# Fitting a minibinder to a helix and loop of gamma-glutamylcyclotransferase

The site on gamma-glutamylcyclotransferase from Novosphingobium sp. Gsoil 351 posed a problem of mixed chemistry. A short helix placed hydrophobic side chains beside charged ones, then gave way to a polar loop. A binder had to cover the nonpolar surface without leaving nearby polar groups buried and unpaired. Every structure here was computed, and every gain, loss or lack of change was an estimate rather than a measurement.

Target sequence: MPGPLFFYGVLMPGLVSGRMAALVGLLDPGIAATVRGTLYAVADRRGHYPVLVADPAGGTVAGRVHAPGPGFGAAELAEMDAFEGYLPDDPGRSDYIRRALPATLADGRATACEAYVWNRAVDGDLVRIPHGDFARYLVETGMNPLPG

Starting minibinder, 93 residues: MEGLKPEHKKVLKESMELVSKLVEILKGFLSPEEYKFLLELIEIHLEGLIKEFEEYPDEYDEEEARELAAGHFGRVFNYVIGRAEERLAAERQ

Modelled complex:
Amino acid sequence: MPGPLFFYGVLMPGLVSGRMAALVGLLDPGIAATVRGTLYAVADRRGHYPVLVADPAGGTVAGRVHAPGPGFGAAELAEMDAFEGYLPDDPGRSDYIRRALPATLADGRATACEAYVWNRAVDGDLVRIPHGDFARYLVETGMNPLPG
Amino acid sequence: MEGLKPEHKKVLKESMELVSKLVEILKGFLSPEEYKFLLELIEIHLEGLIKEFEEYPDEYDEEEARELAAGHFGRVFNYVIGRAEERLAAERQ
Repeated sequence: MPGPLFFYGVLMPGLVSGRMAALVGLLDPGIAATVRGTLYAVADRRGHYPVLVADPAGGTVAGRVHAPGPGFGAAELAEMDAFEGYLPDDPGRSDYIRRALPATLADGRATACEAYVWNRAVDGDLVRIPHGDFARYLVETGMNPLPG
Repeated sequence: MEGLKPEHKKVLKESMELVSKLVEILKGFLSPEEYKFLLELIEIHLEGLIKEFEEYPDEYDEEEARELAAGHFGRVFNYVIGRAEERLAAERQ
């Protein structure tokens, strides 16, 4: 059974579209949470998406923690992994790695979750999102999120 | 605007009619700064939609265009309303 997932980008409710929206619909509505790290935006021809560089000493990245519902099992997680470019059998070739992170809830308690963390170089083409909030970034810039 | 497909022009017109009504409803709820910010964000997102439809006219049928526009303005209104709600909650402390 998959554990809780932390979304900070195009998979969040309200941003997710297409096929990924159907998969996200098999999760609970989630609760607001943060993780420690640095957030960047990447421009792609089909829309913008965020990059999380996890860092316990870093900034605050806003998102939501979701628990799997009855219809969200290993096959659904594998499909989501494929969307994110996470290759469990070949992590070195993955765009993101799904790994465990602590998330902080509004009351300050920590909870364990998994998140998709960037597995490529962080170069000058990435745009820092200093406030750590991808949804706010999209509102303030008027950019499209990458479709699901 | 004049280079857009008819279905995209229709969606933009419908969206701006709805947006205008929502702006009027929210006018008394928002502070003057929040109201001005809302109008600025609407402009940014309208310009973004026009550019998207001009650059990729064949990627959006009418329903897909409507979904895109709803996403853009939904994000704008949710964000501004949320900030106003936080301000009002703080003022009640």

The starting binder engaged the site through its second and third helices. From helix 2, L41 and H45 met target V139. From helix 3, H72 hydrogen-bonded to target N144, R75 lay against target L15 and P145, and Y79 reached target R136 and V139. All substitutions were in the binder, and each candidate was built on the running best and compared with it.

## Candidate 1: H45N

With H45N, predicted binding improved. The histidine in helix 2 had hydrogen-bonded to the backbone of target V139 and packed against V139 and G142. Asparagine kept the bond and gave up the packing, while binder L41, I44 and H72 gained contact with target E140, T141 and M143, respectively. The smaller side chain probably let its neighbours settle closer. H45N was carried forward.

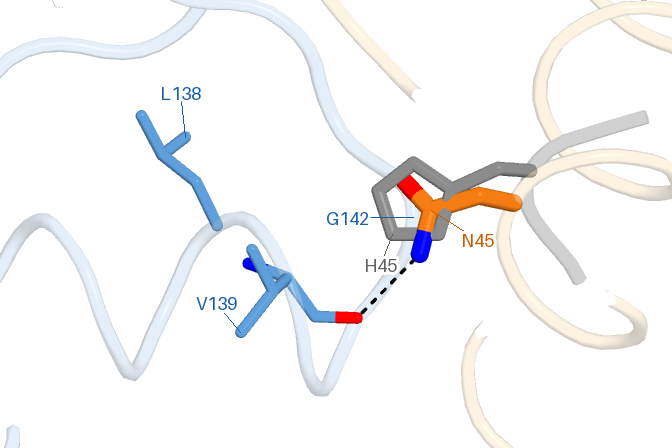
H45N near target L138, V139 and G142, with the old side chain in gray, the new one in orange and target residues in blue. These views use one predicted model apiece and draw its polar contacts as dashes; the text goes by what most predictions agree on, which may be fewer bonds.

## Candidate 2: I44K, N45D, L68I

The modelled interaction between the target and the I44K, N45D, L68I variant suffered badly, and no reliable pose emerged. In the running best, I44 had rested on target T141, N45 had bonded to the V139 backbone, and L68 in helix 3 had touched N144. Aspartate lacks the amide hydrogens with which asparagine can donate to a backbone carbonyl, which made N45D a plausible cause, though it was not isolated. The candidate was dropped.

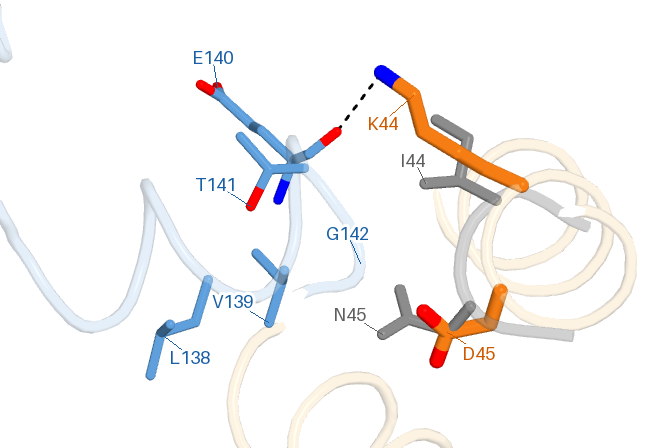
I44K and N45D beside target residues L138 through G142.

## Candidate 3: Y79E

The Y79E mutant was classed, by prediction, as affinity-reducing. Glutamate still touched target R136 and V139, but it lost the tyrosine's hydrogen bond to R136 and formed no salt bridge in return. Binder R83 came close to the like-charged R136, and L41 lost target E140. A carboxylate was probably a poorer cover for this partly nonpolar patch than a ring. Y79 stayed.

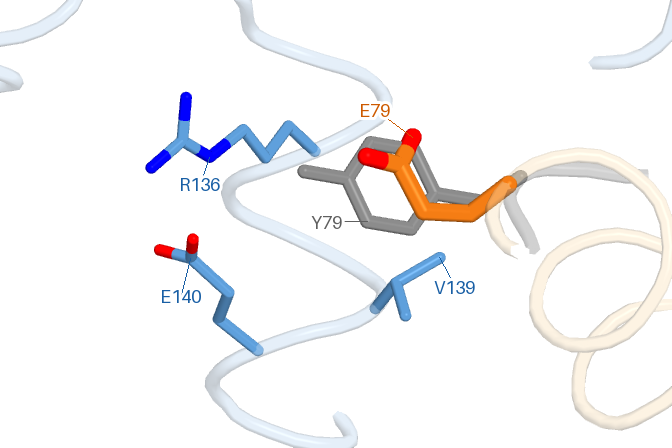
Y79E with target R136, V139 and E140.

## Candidate 4: L41V, E52K, E59Y

Under L41V, E52K and E59Y, predicted binding was about the same. The shorter V41 kept target V139 but lost E140, which binder F37 and I44 picked up. K52 hydrogen-bonded to target N144, which the glutamate had only grazed. In the binder's loop, Y59 gave up a salt bridge to target R45, and Y56 also lost that arginine. Gains and losses may have cancelled, and the running best was unchanged.

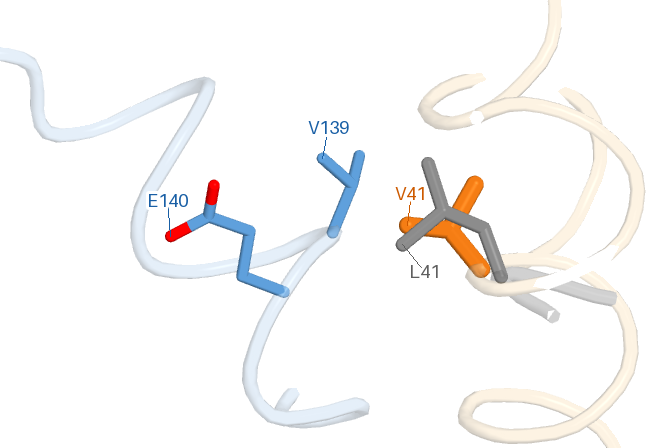
L41V next to target V139 and E140.

## Candidate 5: I44L, Y79R

With I44L and Y79R, predicted binding fell sharply, and the binder could not be placed with confidence. I44L altered only the branching of the side chain on target T141. Y79R replaced the ring on target R136 and V139 with a positive charge, so repulsion from R136 was a reasonable but unproven explanation. Neither substitution was kept.

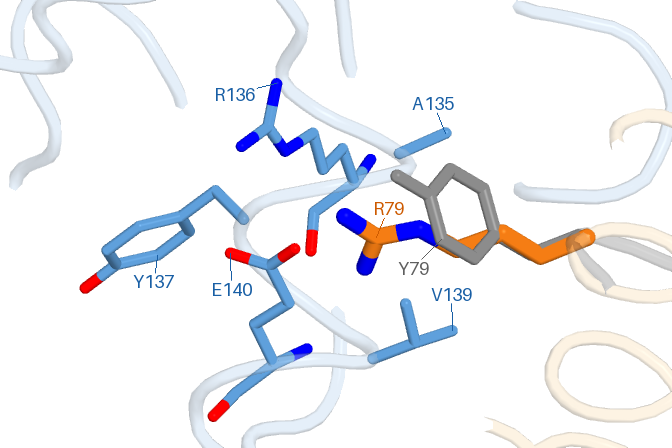
Y79R, laid onto the earlier design's pose, near target A135, R136 and V139.

## Candidate 6: L41W, Y56F, R75A

The interaction between the target and the L41W, Y56F, R75A variant was predicted to be much weaker. W41 still covered target V139 and E140, and F56 still met target R45. Alanine at 75, however, lost the arginine's packing on target L15 and P145 and only brushed V139. New hydrogen bonds from binder H72 to target N144 and from Y79 to target D133 did not compensate. The shortened side chain at 75 was the likeliest cause, and the candidate was set aside.

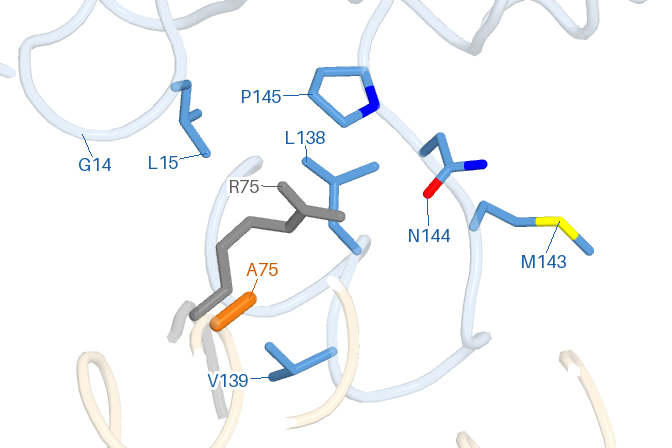
R75A among target L15, V139 and P145.

## Candidate 7: I44Y, R75K, Y79R

The I44Y, R75K, Y79R mutant was computed to be strongly affinity-reducing and had no credible pose. It put a bulky ring where isoleucine had met target T141, removed the guanidinium group from the side chain on target L15 and P145, and again set an arginine beside target R136. With all of these combined, it could not show whether lysine alone would serve at 75. None was retained.

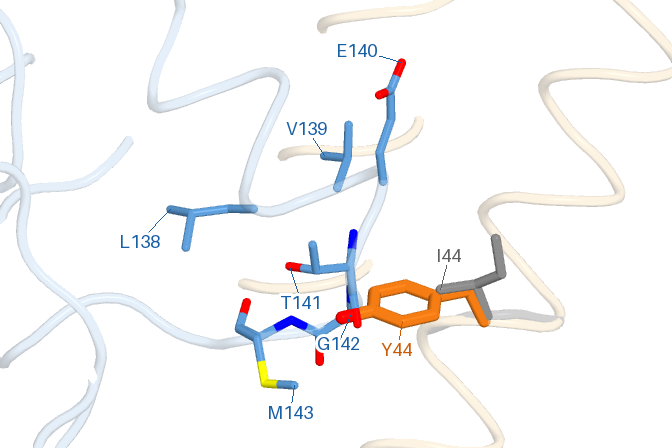
I44Y, laid onto the earlier design's pose, beside target E140, T141 and G142.

## Candidate 8: R75Q

Under R75Q, predicted binding was far worse. Glutamine packed on target L138 and hydrogen-bonded to the M143 backbone, but it no longer touched L15 or P145. Binder L68 also lost target N144. This lone substitution showed that R75 mattered in its own right, probably because its long chain and flat, charged tip fitted between the target's loops. The arginine was kept.

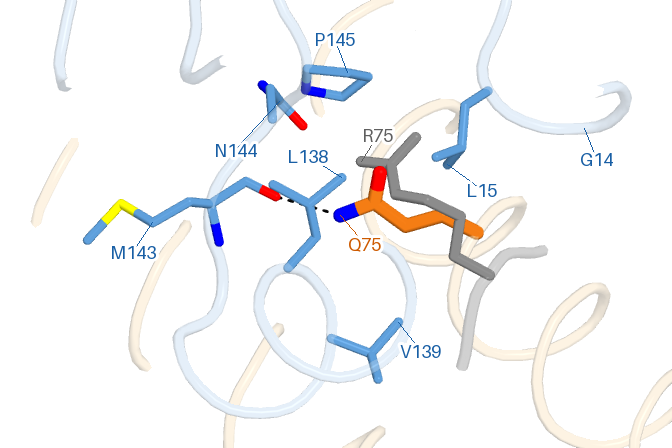
R75Q with target L15, L138, M143 and P145.

## Candidate 9: N45D, E52D, H72N

With N45D, E52D and H72N, predicted binding suffered severely, leaving no dependable pose. H72 had spanned target G142, M143 and N144, a stretch that the smaller asparagine might not cover. E52D shortened a side chain that had scarcely reached N144, and N45D again put a carboxylate against the target V139 backbone. The causes could not be separated, and the running best stood.

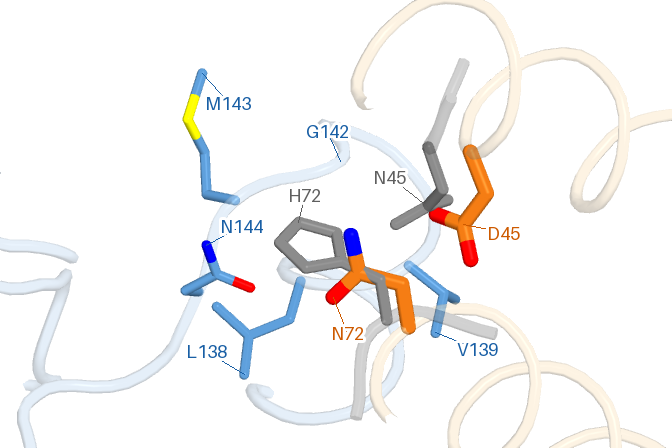
H72N and N45D near target V139, G142, M143 and N144.

## Candidate 10: E59K, R75D

The predicted interaction between the target and the E59K, R75D variant deteriorated greatly, and no convincing complex formed. Both substitutions reversed a charge. K59 replaced the salt-bridge partner of target R45 with a like charge, while D75 offered a short acid where arginine had lain on target L15 and P145. Either could have contributed, and both were discarded.

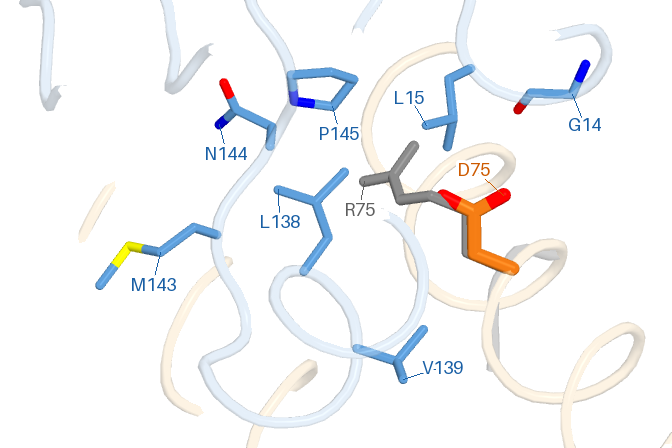
R75D, laid onto the earlier design's pose, near target L15, N144 and P145.

## Candidate 11: L68K, R75L

The L68K, R75L mutant was predicted to be strongly affinity-reducing. K68 still packed on target N144. L75 kept target L15 and added L138 but lost P145, and binder H72 lost M143. A new salt bridge from binder E52 to target R45 and a hydrogen bond from H72 to N144 did not offset this. Hydrophobic contact alone seemed unable to replace the arginine, although K68 may have shared the blame. The pair was not adopted.

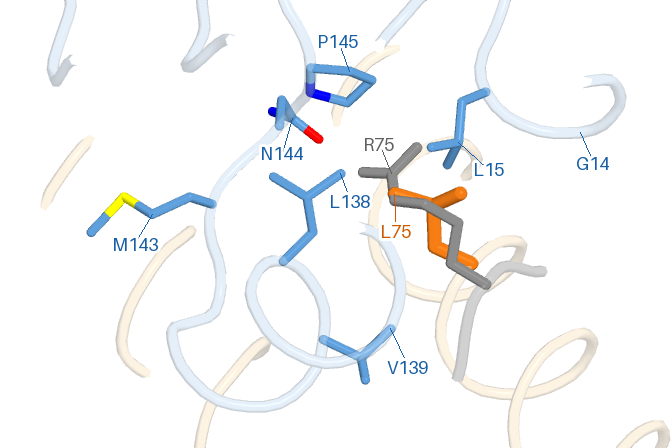
R75L among target L15, L138 and P145.

## Candidate 12: N45Y

Under N45Y, modelled binding was far worse, with no trustworthy pose. Asparagine had sat close enough to bond to the target V139 backbone, and tyrosine probably could not fit that space. This agreed with the earlier preference for asparagine over the larger histidine. N45 remained.

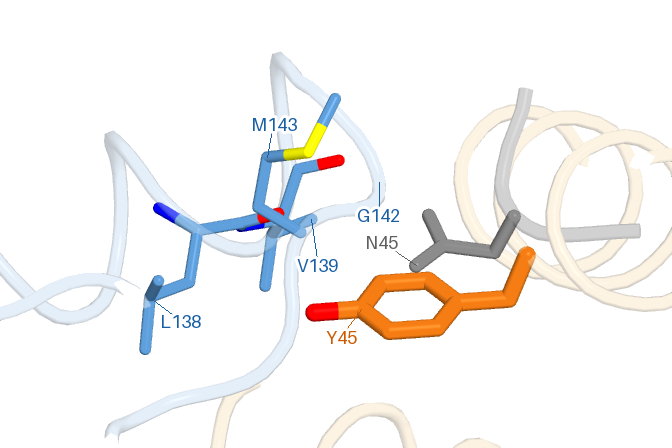
N45Y beside target L138, V139, G142 and M143.

## Candidate 13: P32E, L68N

With P32E and L68N, predicted binding improved. Position 32 in helix 2 made no lasting target contact with either residue. At 68, asparagine turned simple packing on target N144 into a hydrogen bond, pairing amide with amide. Binder E52 and H72 also bonded to N144, and I44 gained target E140. This polar network was the likelier source of the gain, but an indirect effect of P32E could not be excluded. Both substitutions entered the running best.

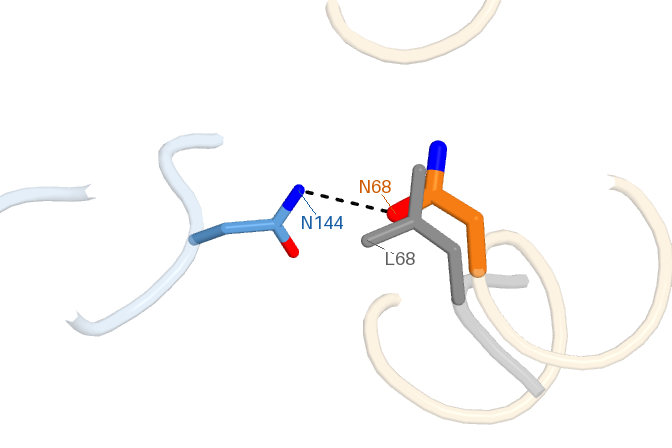
L68N facing target N144.

## Candidate 14: Y56D, Y79F

The modelled interaction between the target and the Y56D, Y79F variant was essentially unaffected. D56 in the binder's loop lost the tyrosine's contact with target R45. F79 lost target A135 but stayed on R136 and V139. Neither the contact at 56 nor the hydroxyl at 79 appeared essential, and the running best was unchanged.

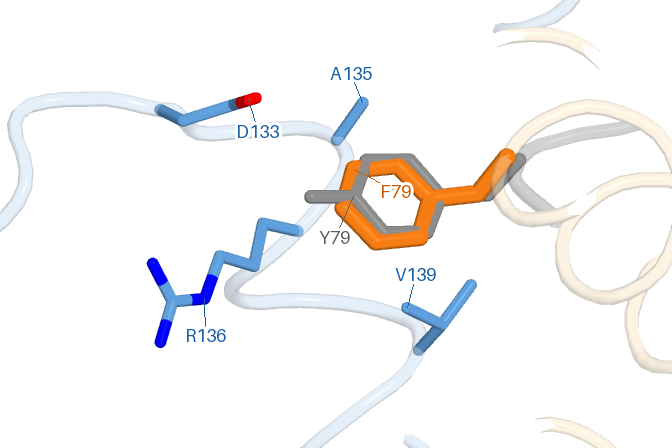
Y79F with target D133, A135, R136 and V139.

## Candidate 15: K9R, F37Y, G48A

The K9R, F37Y, G48A mutant was classed, by prediction, as affinity-enhancing. Position 9 in helix 1 had no steady target contact before or after. In helix 2, Y37 kept the ring's packing on target E140 and added a hydrogen bond to it. A48 packed on target G142, which glycine had hardly reached, and alanine also tends to stabilize helices. Binder Y79 gained a bond to target D133, while I44 lost T141. The credit could not be divided, and all three substitutions were carried forward.

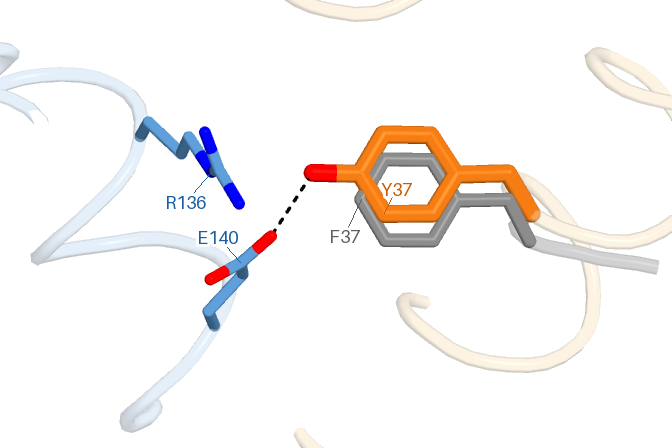
F37Y near target R136 and E140.

## Candidate 16: V76L, Y79K

Under V76L and Y79K, predicted binding was far worse, and the pose became uncertain. V76 in helix 3 had packed on target V139, where a longer leucine might crowd the interface. K79 removed the ring covering target D133, A135, R136 and V139, and brought a positive charge near R136. This echoed the candidates containing Y79R, although none of these isolated the charge. Both substitutions were rejected.

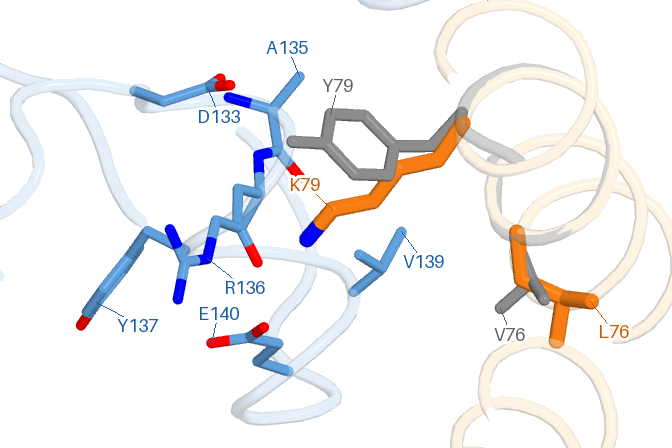
Y79K and V76L, laid onto the earlier design's pose, near target D133, R136 and V139.

## Candidate 17: Y79H

With Y79H, predicted binding was about the same. Histidine lost the hydrogen bond to target D133 and the contact with A135 but still packed on R136 and V139. As with phenylalanine, a flat ring seemed sufficient. The running best kept its tyrosine.

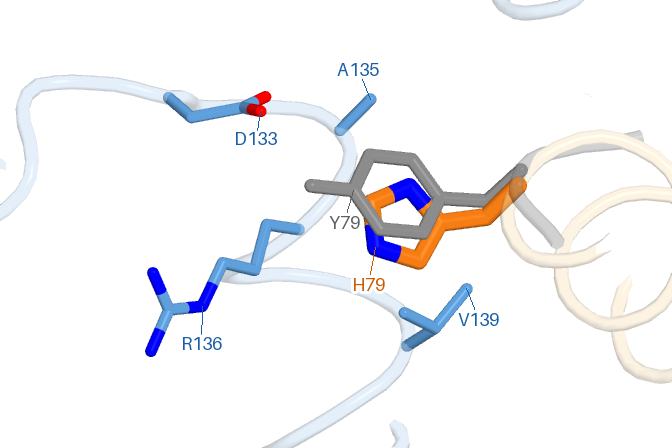
Y79H with target D133, A135, R136 and V139.

## The resulting design

Candidate 15 was the overall best, carrying K9R, P32E, F37Y, H45N, G48A and L68N. It was predicted to bind far better than the starting design, and its interface was modelled with confidence.

Final sequence: MEGLKPEHRKVLKESMELVSKLVEILKGFLSEEEYKYLLELIEINLEALIKEFEEYPDEYDEEEARENAAGHFGRVFNYVIGRAEERLAAERQ

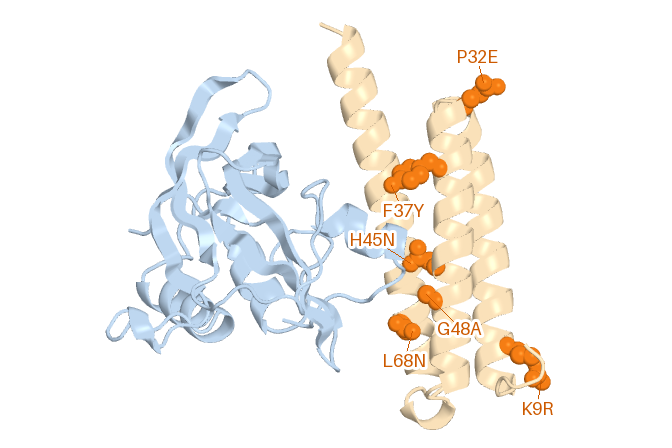
The whole final complex, with the target in pale blue, the binder in pale orange and the side chains that differ from the start as orange spheres.

## What this target wanted from a binder

Around target V139, the predictions favored a close fit: hydrophobic side chains at binder 41 and 76, a small neutral amide at 45 to bond to the backbone, and an aromatic ring at 79 lying across V139 and R136. They also favored arginine at 75, which packed on target L15 and P145 and, in the final design, hydrogen-bonded to N144.

With less certainty, since these features arrived in combinations, they favored polar partners for target N144 at binder 52, 68 and 72. The same caution applied to tyrosine at 37, which joined L41 and I44 on target E140, and to alanine at 48 against target G142. The binder loop's contacts with target R45 looked dispensable.

The predictions argued against a bulky side chain at 45, glutamate at 79 and glutamine at 75. Every other replacement of R75, along with aspartate at 45 and lysine or arginine at 79, appeared only in combinations that fared far worse. Throughout, a new hydrogen bond did not by itself ensure better predicted binding, particularly when the packing at 75 had been lost.